Reading a minibinder interface on a PadR family protein

The surface this binder covers is mostly helical, with exposed aromatic side chains bordered by lysines and arginines, some on neighbouring loops and strands. It belongs to the transcription regulator PadR N-terminal domain-containing protein from the FCB group. All the structures and binding effects described here come from computational prediction, not from laboratory measurement.

Target sequence: MSVEIGILGLLREKNYHGYELKKEIQHRMSHWTDVKFGSIYHALRKLVDRGAVEKAAEERQSGRPERTIYRITKSGEEEFLVLLRDLLNRFQRVYLEFNIGFYFAGSVPTKELDDILSRRIDYHHELVEKLENHKNMPYFQEIPGVTEVILENSIFHLKAEEEWLKFARKRINKEDLYSIKGKKRL

Starting binder, 70 residues: SLADPLARLRGLSDEPPLSDEQQDDMLGELFDAYMEDLEAFFAQYGVTVAEGEEMMDEAWTEMIAAQLAR

Backbone model:
């Protein structure tokens, strides 16, 4: 679903070859999405089959092979807005898989868990620094400004997770969080 | 096999490295052939659609990343 929105959104800007769609998505959106080759194929096929996108003949450039250009249709433009509004109005709670592990982490020695949390804190800190530095890269001025706003969302989440990890690390070192009264650790 | 074109694109073959433009052209031709008939495309290389799509995705991702870094 989101791959179809991405393809339609790009095709609203201009016509693209199929390869260019993967390249453009990877260039603009790799910091928060990873689009597989097969996903682009299946999305393009579905969009063409239902008339949202059409294949256009490409004039051969000298010294280069002819390639299929894709173009959004009027129906595709209308569908894009429907899909976009649906996506923006879909309120879903995000669940962290790490919390499953942390719930059962009493199964390892506290020192081992402490070391894991320490490395996780360092990882989040380093990633925040890396993303902050990305905002200063020259190519960042060549892409839409909304990209920076999305990057800030990632930074907010990473900083919040770092703060939580520090809190959790203090708690596991000050008390036994895993024993139930009258029962041993799992 | 499909591995030969992918090795060429990734610079893992004995042949001279492709330019960025040559890489784009080769990937475009492979994509268009794949779009035409995905089962026939991968069958000629003796791989399943799932195997072939994974191989193509790996090569594409790495090659695009290298081009963007240059």

The binder meets this surface mainly through its second and fourth helices. Each design makes replacements in the current lead, meaning the best binder so far, beginning with the starting sequence.

1. Q: Is my colleague right that Met35Ile with Ala65Leu binds more poorly than the current lead? A: Yes, predicted binding is weaker. Met35, on binder helix 2, lies against the target's Tyr41 and Leu44, while the binder's Ala65 has no steady partner. The variant cannot be placed confidently, so it is only an inference that branched isoleucine fits less well than flexible methionine.

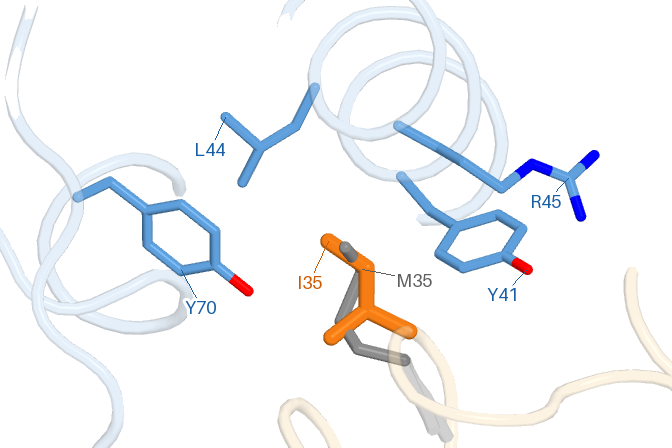
Met35Ile beside target Tyr41, Leu44 and Arg45, with the old side chain gray, the new one orange and target residues blue. Only one of the repeated predictions is pictured each time, with dashes for its possible hydrogen bonds; the description keeps to bonds found in a majority of the models.

2. Q: How do Phe31Leu and Leu68Gly affect the bound state? A: It is predicted to be destabilised. Phe31, on binder helix 2, touches target Gly18, Phe37, Ile40 and Leu44, whereas binder Leu68 makes no lasting contact. No reliable pose emerges to show the cause. Leucine may fit poorly, or glycine may loosen helix 4.

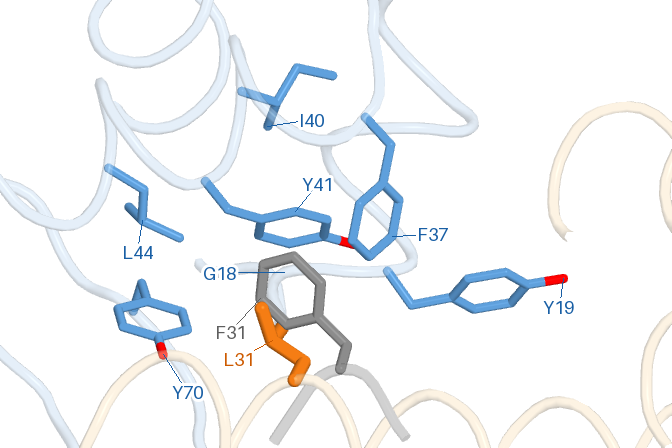
Phe31Leu among target Gly18, Phe37, Ile40 and Leu44.

3. Q: In what direction, if any, do Asp25Ile and Met35Val move binding? A: Downward, the model predicts. Isoleucine cannot keep the salt bridge from Asp25, on binder helix 2, to target Arg64, and valine has less reach than methionine toward target Tyr41 and Leu44. Either could matter, but the new arrangement is uncertain.

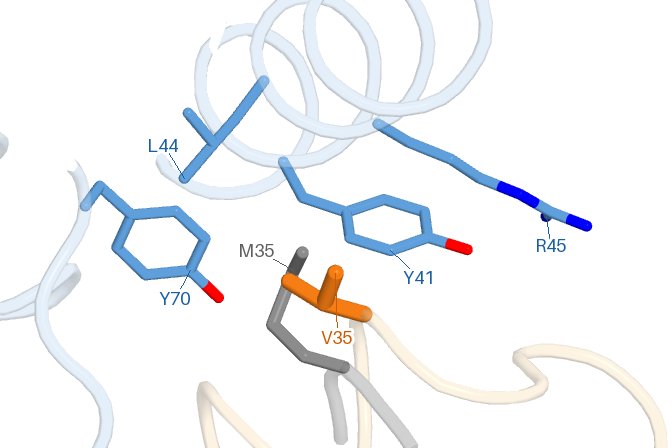
Met35Val near target Tyr41, Leu44 and Arg45.

4. Q: Do Gly28Trp, Leu38Phe and Thr61Ala help or hurt the interaction? A: Neither, really, in the prediction. The tryptophan spreads across target His17, Tyr19, Glu20 and Arg67, the phenylalanine reaches target Arg45 as well as Tyr41, and position 61 stays unengaged. However, binder Glu21 loses its salt bridge to target Arg64, and binder Asp25 leaves target Pro65. Gains and losses may cancel, and the starting sequence remains the current lead.

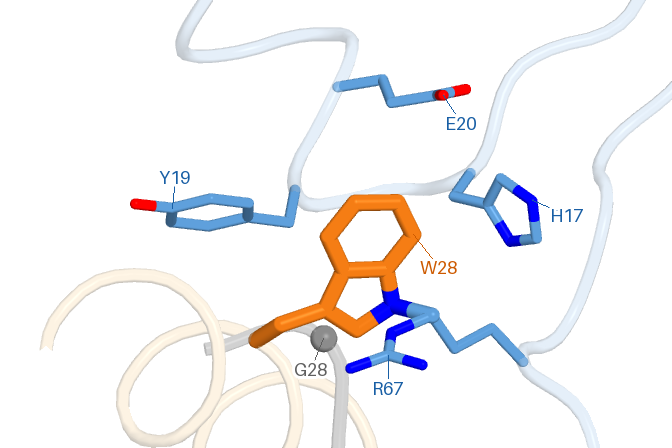
Gly28Trp with target His17, Tyr19, Glu20 and Arg67.

5. Q: Is it true that Leu27Phe with Trp60Arg weakens binding? A: Yes, according to the model. Binder Leu27 and Trp60 approach target Tyr19 from helices 2 and 4, and the tryptophan also meets target Lys22 and Phe37. The variant finds no dependable placement. Plausibly, a positive arginine is unwelcome beside that lysine, or the larger residue at 27 crowds the tyrosine.

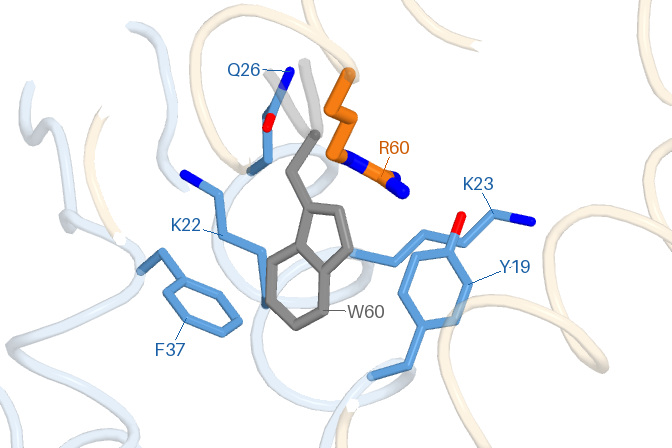
Trp60Arg laid onto the earlier design's pose, near target Tyr19, Lys22 and Phe37.

6. Q: What is the impact of Asp57Gln, Trp60Leu and Ala65Glu on the bound state? A: The modelled complex is less stable. On binder helix 4, Asp57 pairs with target Lys22 and hydrogen-bonds to the backbone of target Phe37. Glutamine removes that charge, leucine offers less surface than tryptophan, and position 65 has no steady contact to lose. Without a trustworthy pose, the cause stays open.

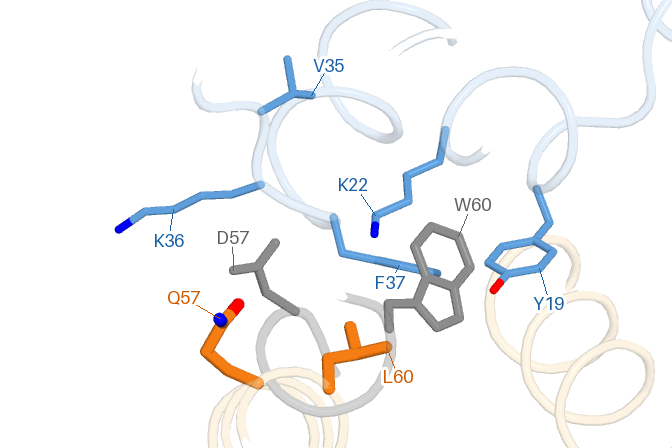
Asp57Gln and Trp60Leu beside target Tyr19, Lys22, Lys36 and Phe37.

7. Q: Which way, if at all, do Leu27Ala, Phe31Val and Thr61Asp shift binding? A: Sharply upward in the prediction, and this design becomes the current lead. Binder Ala27 still touches target Tyr19. Binder Val31 keeps target Gly18 but trades Phe37, Ile40 and Leu44 for Tyr19 and Tyr41. The new aspartate forms a salt bridge with target Lys22 and a backbone hydrogen bond to target Gln26, although it sits near the target's like-charged Asp34. Binder Met63 also reaches target Tyr19, while binder Leu38 and Glu53 lose some packing. Smaller side chains may let helix 2 settle better against the aromatic surface, but no replacement can be credited alone.

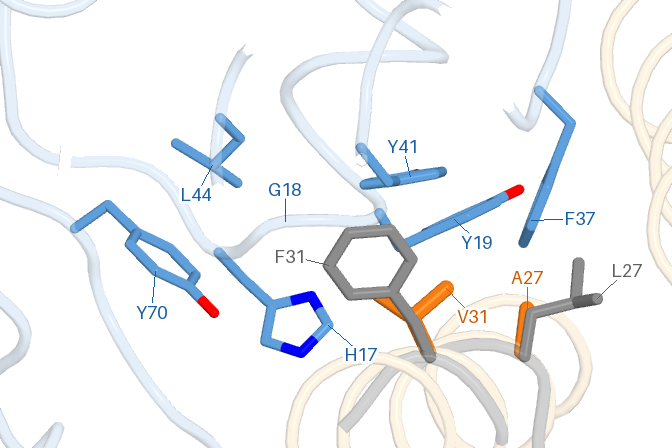
Phe31Val and Leu27Ala with target Gly18, Tyr19, Phe37 and Tyr41.

8. Q: Are Glu21Asp, Asp57Ala and Ile64Thr a help or a hindrance? A: A large hindrance to predicted binding. Binder position 21 keeps its salt bridge with target Arg64, so the trouble probably lies in helix 4. Alanine gives up a salt bridge to target Lys36 and the hydrogen bond to the Phe37 backbone. Where isoleucine spans target Tyr19, Lys22, Lys23 and Gln26, threonine retains only Gln26. Binder Asp24 also loses its hydrogen bond to target Tyr19.

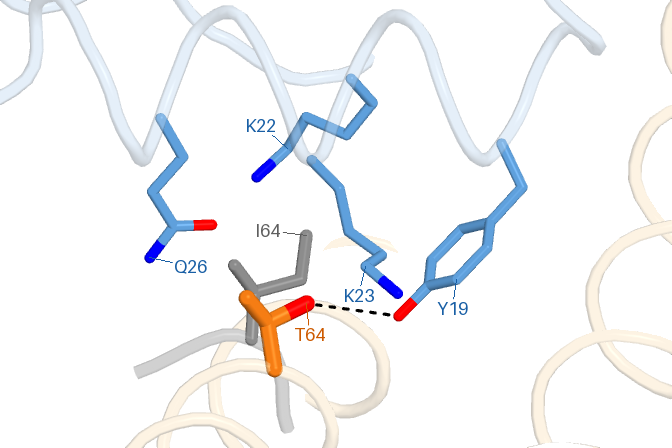
Ile64Thr near target Tyr19, Lys22, Lys23 and Gln26.

9. Q: My colleague expects Asp25Arg with Val31Tyr to bind more poorly; do you agree? A: Yes, computed binding is far weaker. Arginine reverses the charge facing target Arg64, and the salt bridges from binder positions 25 and 21 both disappear. The tyrosine touches target Gly18 and Phe37 but loses valine's contacts with Tyr19 and Tyr41. Both repulsion and excess bulk may contribute.

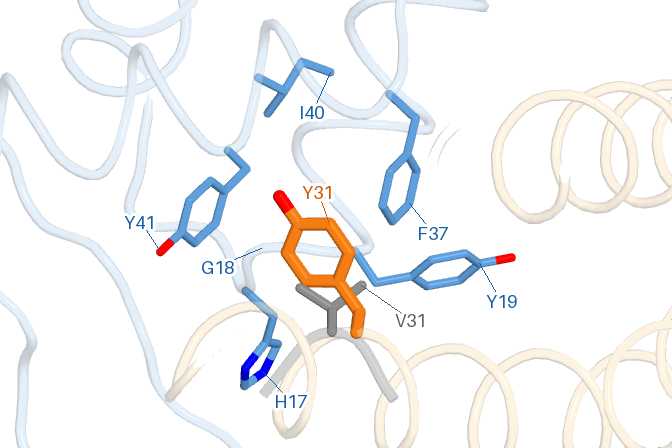
Val31Tyr among target Gly18, Tyr19, Phe37 and Tyr41.

10. Q: How would you characterise the effect of Trp60Met and Asp61Thr on the bound state? A: It is predicted to be stabilised, and both replacements pass into the current lead. Methionine keeps tryptophan's contacts with target Tyr19 and Phe37 but leaves target Lys22, which now pairs with binder Asp57. The restored threonine hydrogen-bonds to that lysine, rests against target Gln26 and removes the negative charge near target Asp34. A better arrangement of charges may explain the gain, though the two effects are not separated.

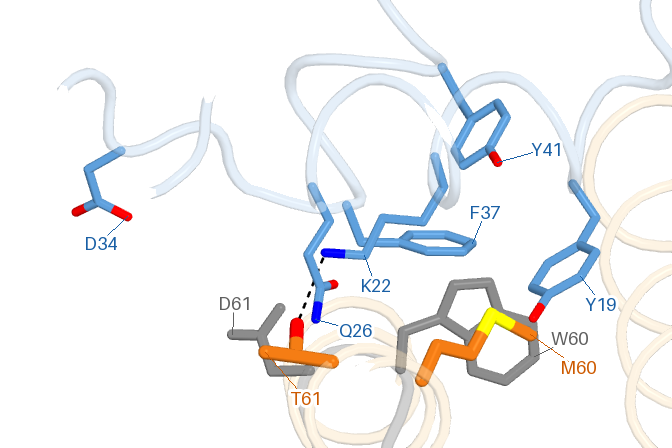
Trp60Met and Asp61Thr with target Tyr19, Lys22, Gln26, Asp34 and Phe37.

11. Q: Where, if anywhere, do Glu29Asp, Tyr34His and Leu38Tyr take binding? A: Steeply downward, by prediction. Tyr34, on binder helix 2, lies against target Phe37 and Tyr41, while binder Glu29 and Leu38 only graze the surface. Smaller, more polar histidine may cover those rings poorly, but the model gives no firm pose to check this.

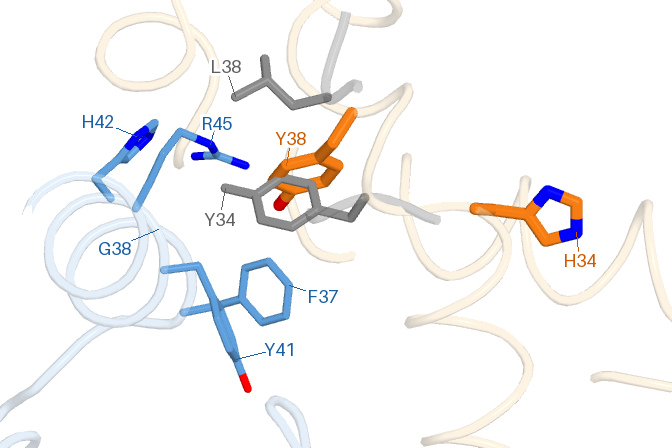
Tyr34His and Leu38Tyr laid onto the earlier design's pose, beside target Phe37, Tyr41, His42 and Arg45.

12. Q: Would Glu29Met and Leu38Pro help or hurt? A: Neither; expected binding is about the same, and the current lead stays. Methionine makes fuller contact with target Pro65, and proline, in binder helix 3, settles against target Arg45. Both positions start with only glancing contacts, which suggests that a little more packing at the rim counts for little.

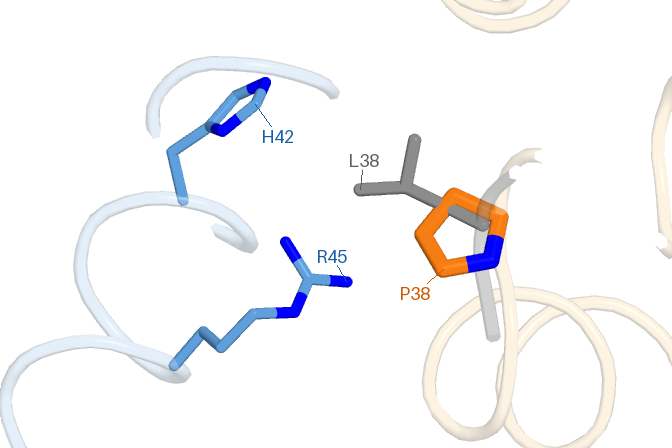
Leu38Pro next to target His42 and Arg45.

13. Q: Does Met60Phe with Met63Val bind more poorly, as my colleague thinks? A: No, predicted binding is comparable, and neither replacement is kept. Phenylalanine covers target Tyr19 and Phe37 as methionine does, while valine only brushes Tyr19. Binder Asp24 loses its hydrogen bond to target Tyr19 and binder Asp57 its salt bridge to target Lys22, while binder Glu29 gains contact with target Pro65. The contacts do not fully explain why the losses cost so little.

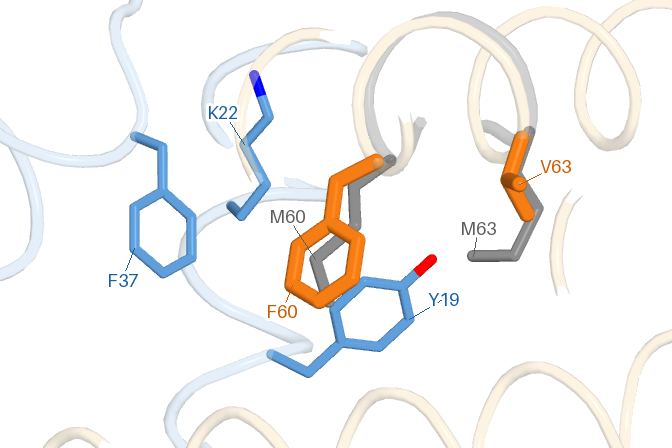
Met60Phe and Met63Val near target Tyr19, Lys22 and Phe37.

14. Q: What do Val31Met, Glu53Thr and Thr61Asp do to the bound state? A: They greatly destabilise it in the model. Binder position 31 loses target Tyr41. Glu53, on binder helix 4, touches target Phe37 and Gly38 and hydrogen-bonds to His42, whereas threonine scarcely reaches Gly38. The aspartate again sits near target Asp34 and pairs with Lys22, which loses binder Asp57. Since that aspartate also appears in design 7, its presence alone need not spoil a design.

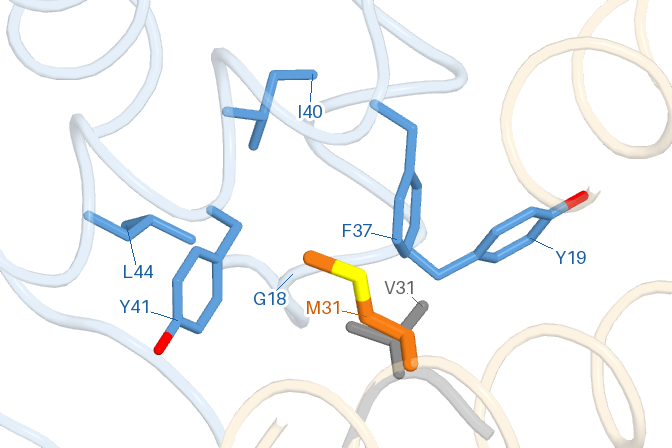
Val31Met among target Gly18, Tyr19, Phe37 and Tyr41.

15. Q: In what direction, if any, does binding move with Glu29Met, Glu53Asp and Ile64Thr? A: Far downward, as computed, with no convincing bound arrangement. Glu29Met is tolerated in design 12, so suspicion falls on the others. The shorter aspartate may not reach target His42, and threonine may shed isoleucine's packing around target Tyr19, as it does in design 8.

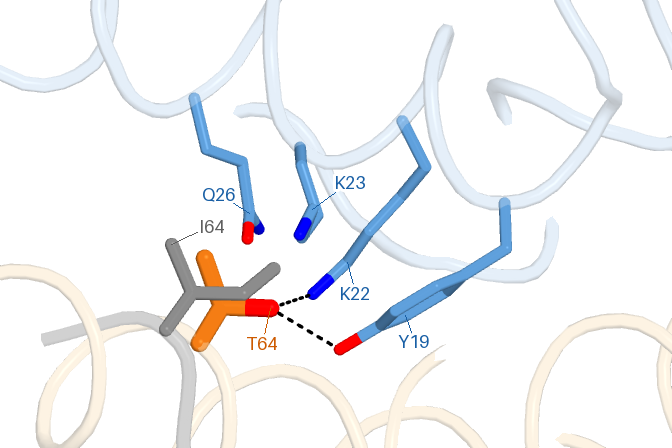
Ile64Thr beside target Tyr19, Lys22, Lys23 and Gln26.

16. Q: Is the interaction helped or hurt by Glu29Ala, Leu38Pro and Ala65Glu? A: Neither, the prediction says, so the current lead is unchanged. Alanine drops a faint contact with target Pro65, proline again meets target Arg45, and position 65 still only skims target Gln26. Binder Glu53 loses its packing against target His42. These three peripheral positions seem able to accept quite different chemistry.

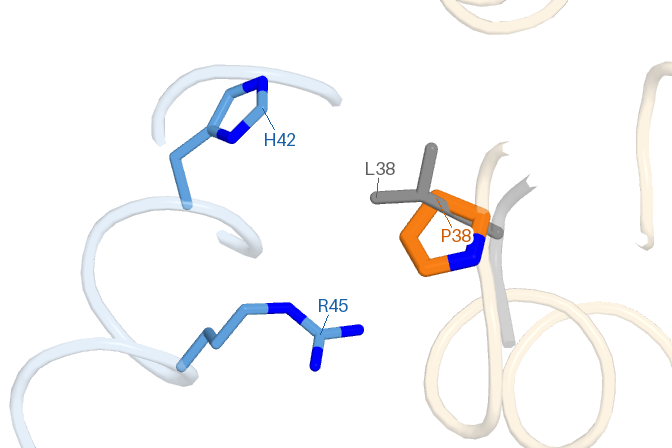
Leu38Pro with target His42 and Arg45.

17. Q: Is my colleague right to expect poorer binding from Tyr34Glu with Thr61Trp? A: Yes, it is predicted to be much poorer. Glutamate puts a charge where the binder's ring covers target Phe37 and Tyr41, and bulky tryptophan replaces the small hydroxyl-bearing partner of target Lys22. Either could be disruptive, but the variant's position is too uncertain to tell.

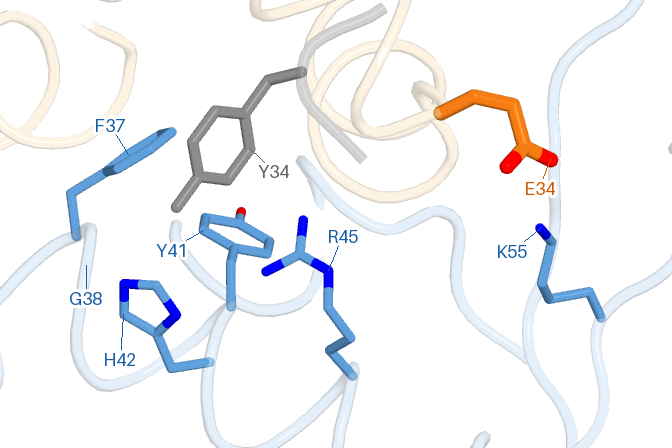
Tyr34Glu laid onto the earlier design's pose, near target Phe37, Tyr41 and Arg45.

18. Q: How does the bound state respond to Ala27Asp, Leu38Glu and Met56Val? A: It is predicted to be strongly destabilised. Binder Ala27 rests on target Tyr19 and binder Met56 on target Phe37, while binder Leu38 hardly meets target His42 and Arg45. Burying a charge against the tyrosine or shortening the contact with the phenylalanine could be costly, although no well-defined pose supports either reading.

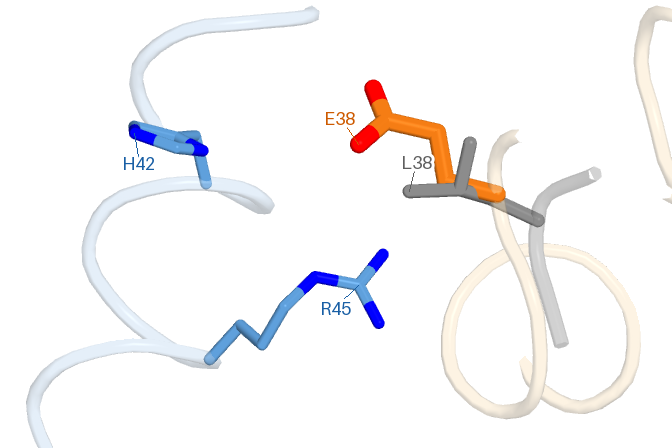
Leu38Glu beside target His42 and Arg45.

The best overall is design 10, which differs from the start by Leu27Ala, Phe31Val and Trp60Met. Its predicted binding is far better than the starting binder's, and its interface is modelled with confidence.

Final sequence: SLADPLARLRGLSDEPPLSDEQQDDMAGELVDAYMEDLEAFFAQYGVTVAEGEEMMDEAMTEMIAAQLAR

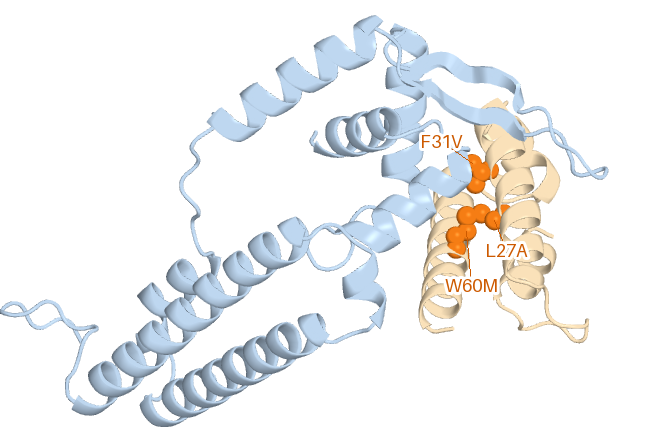
The whole final complex, with the target pale blue, the binder pale orange and the side chains that differ from the start as orange spheres.

What, then, does this target want from a binder? The predictions favor close, largely nonpolar coverage of its Tyr19, Phe37 and Tyr41. On binder helix 2, that means small Ala27 and compact Val31 alongside aromatic Tyr34 and flexible Met35. On helix 4, it means hydrophobic Met56 and Ile64, with methionine at 60, where phenylalanine also appears acceptable.

Around this core, the predictions favor acidic binder residues facing the target's positive groups: Glu21 and Asp25 toward Arg64, Asp24 toward Lys23, and Asp57 toward Lys22. Binder Glu53 and Thr61 add hydrogen bonds to target His42 and Lys22, respectively. Binder positions 29, 38 and 65 seem to leave more freedom.

Because every design combines replacements, the warnings are inferences. The predictions disfavor designs that enlarge the binder's Val31, put charge at 27, 34 or 60, remove the acid at 25 or 57, or shorten the side chains at 35, 53, 56 or 64.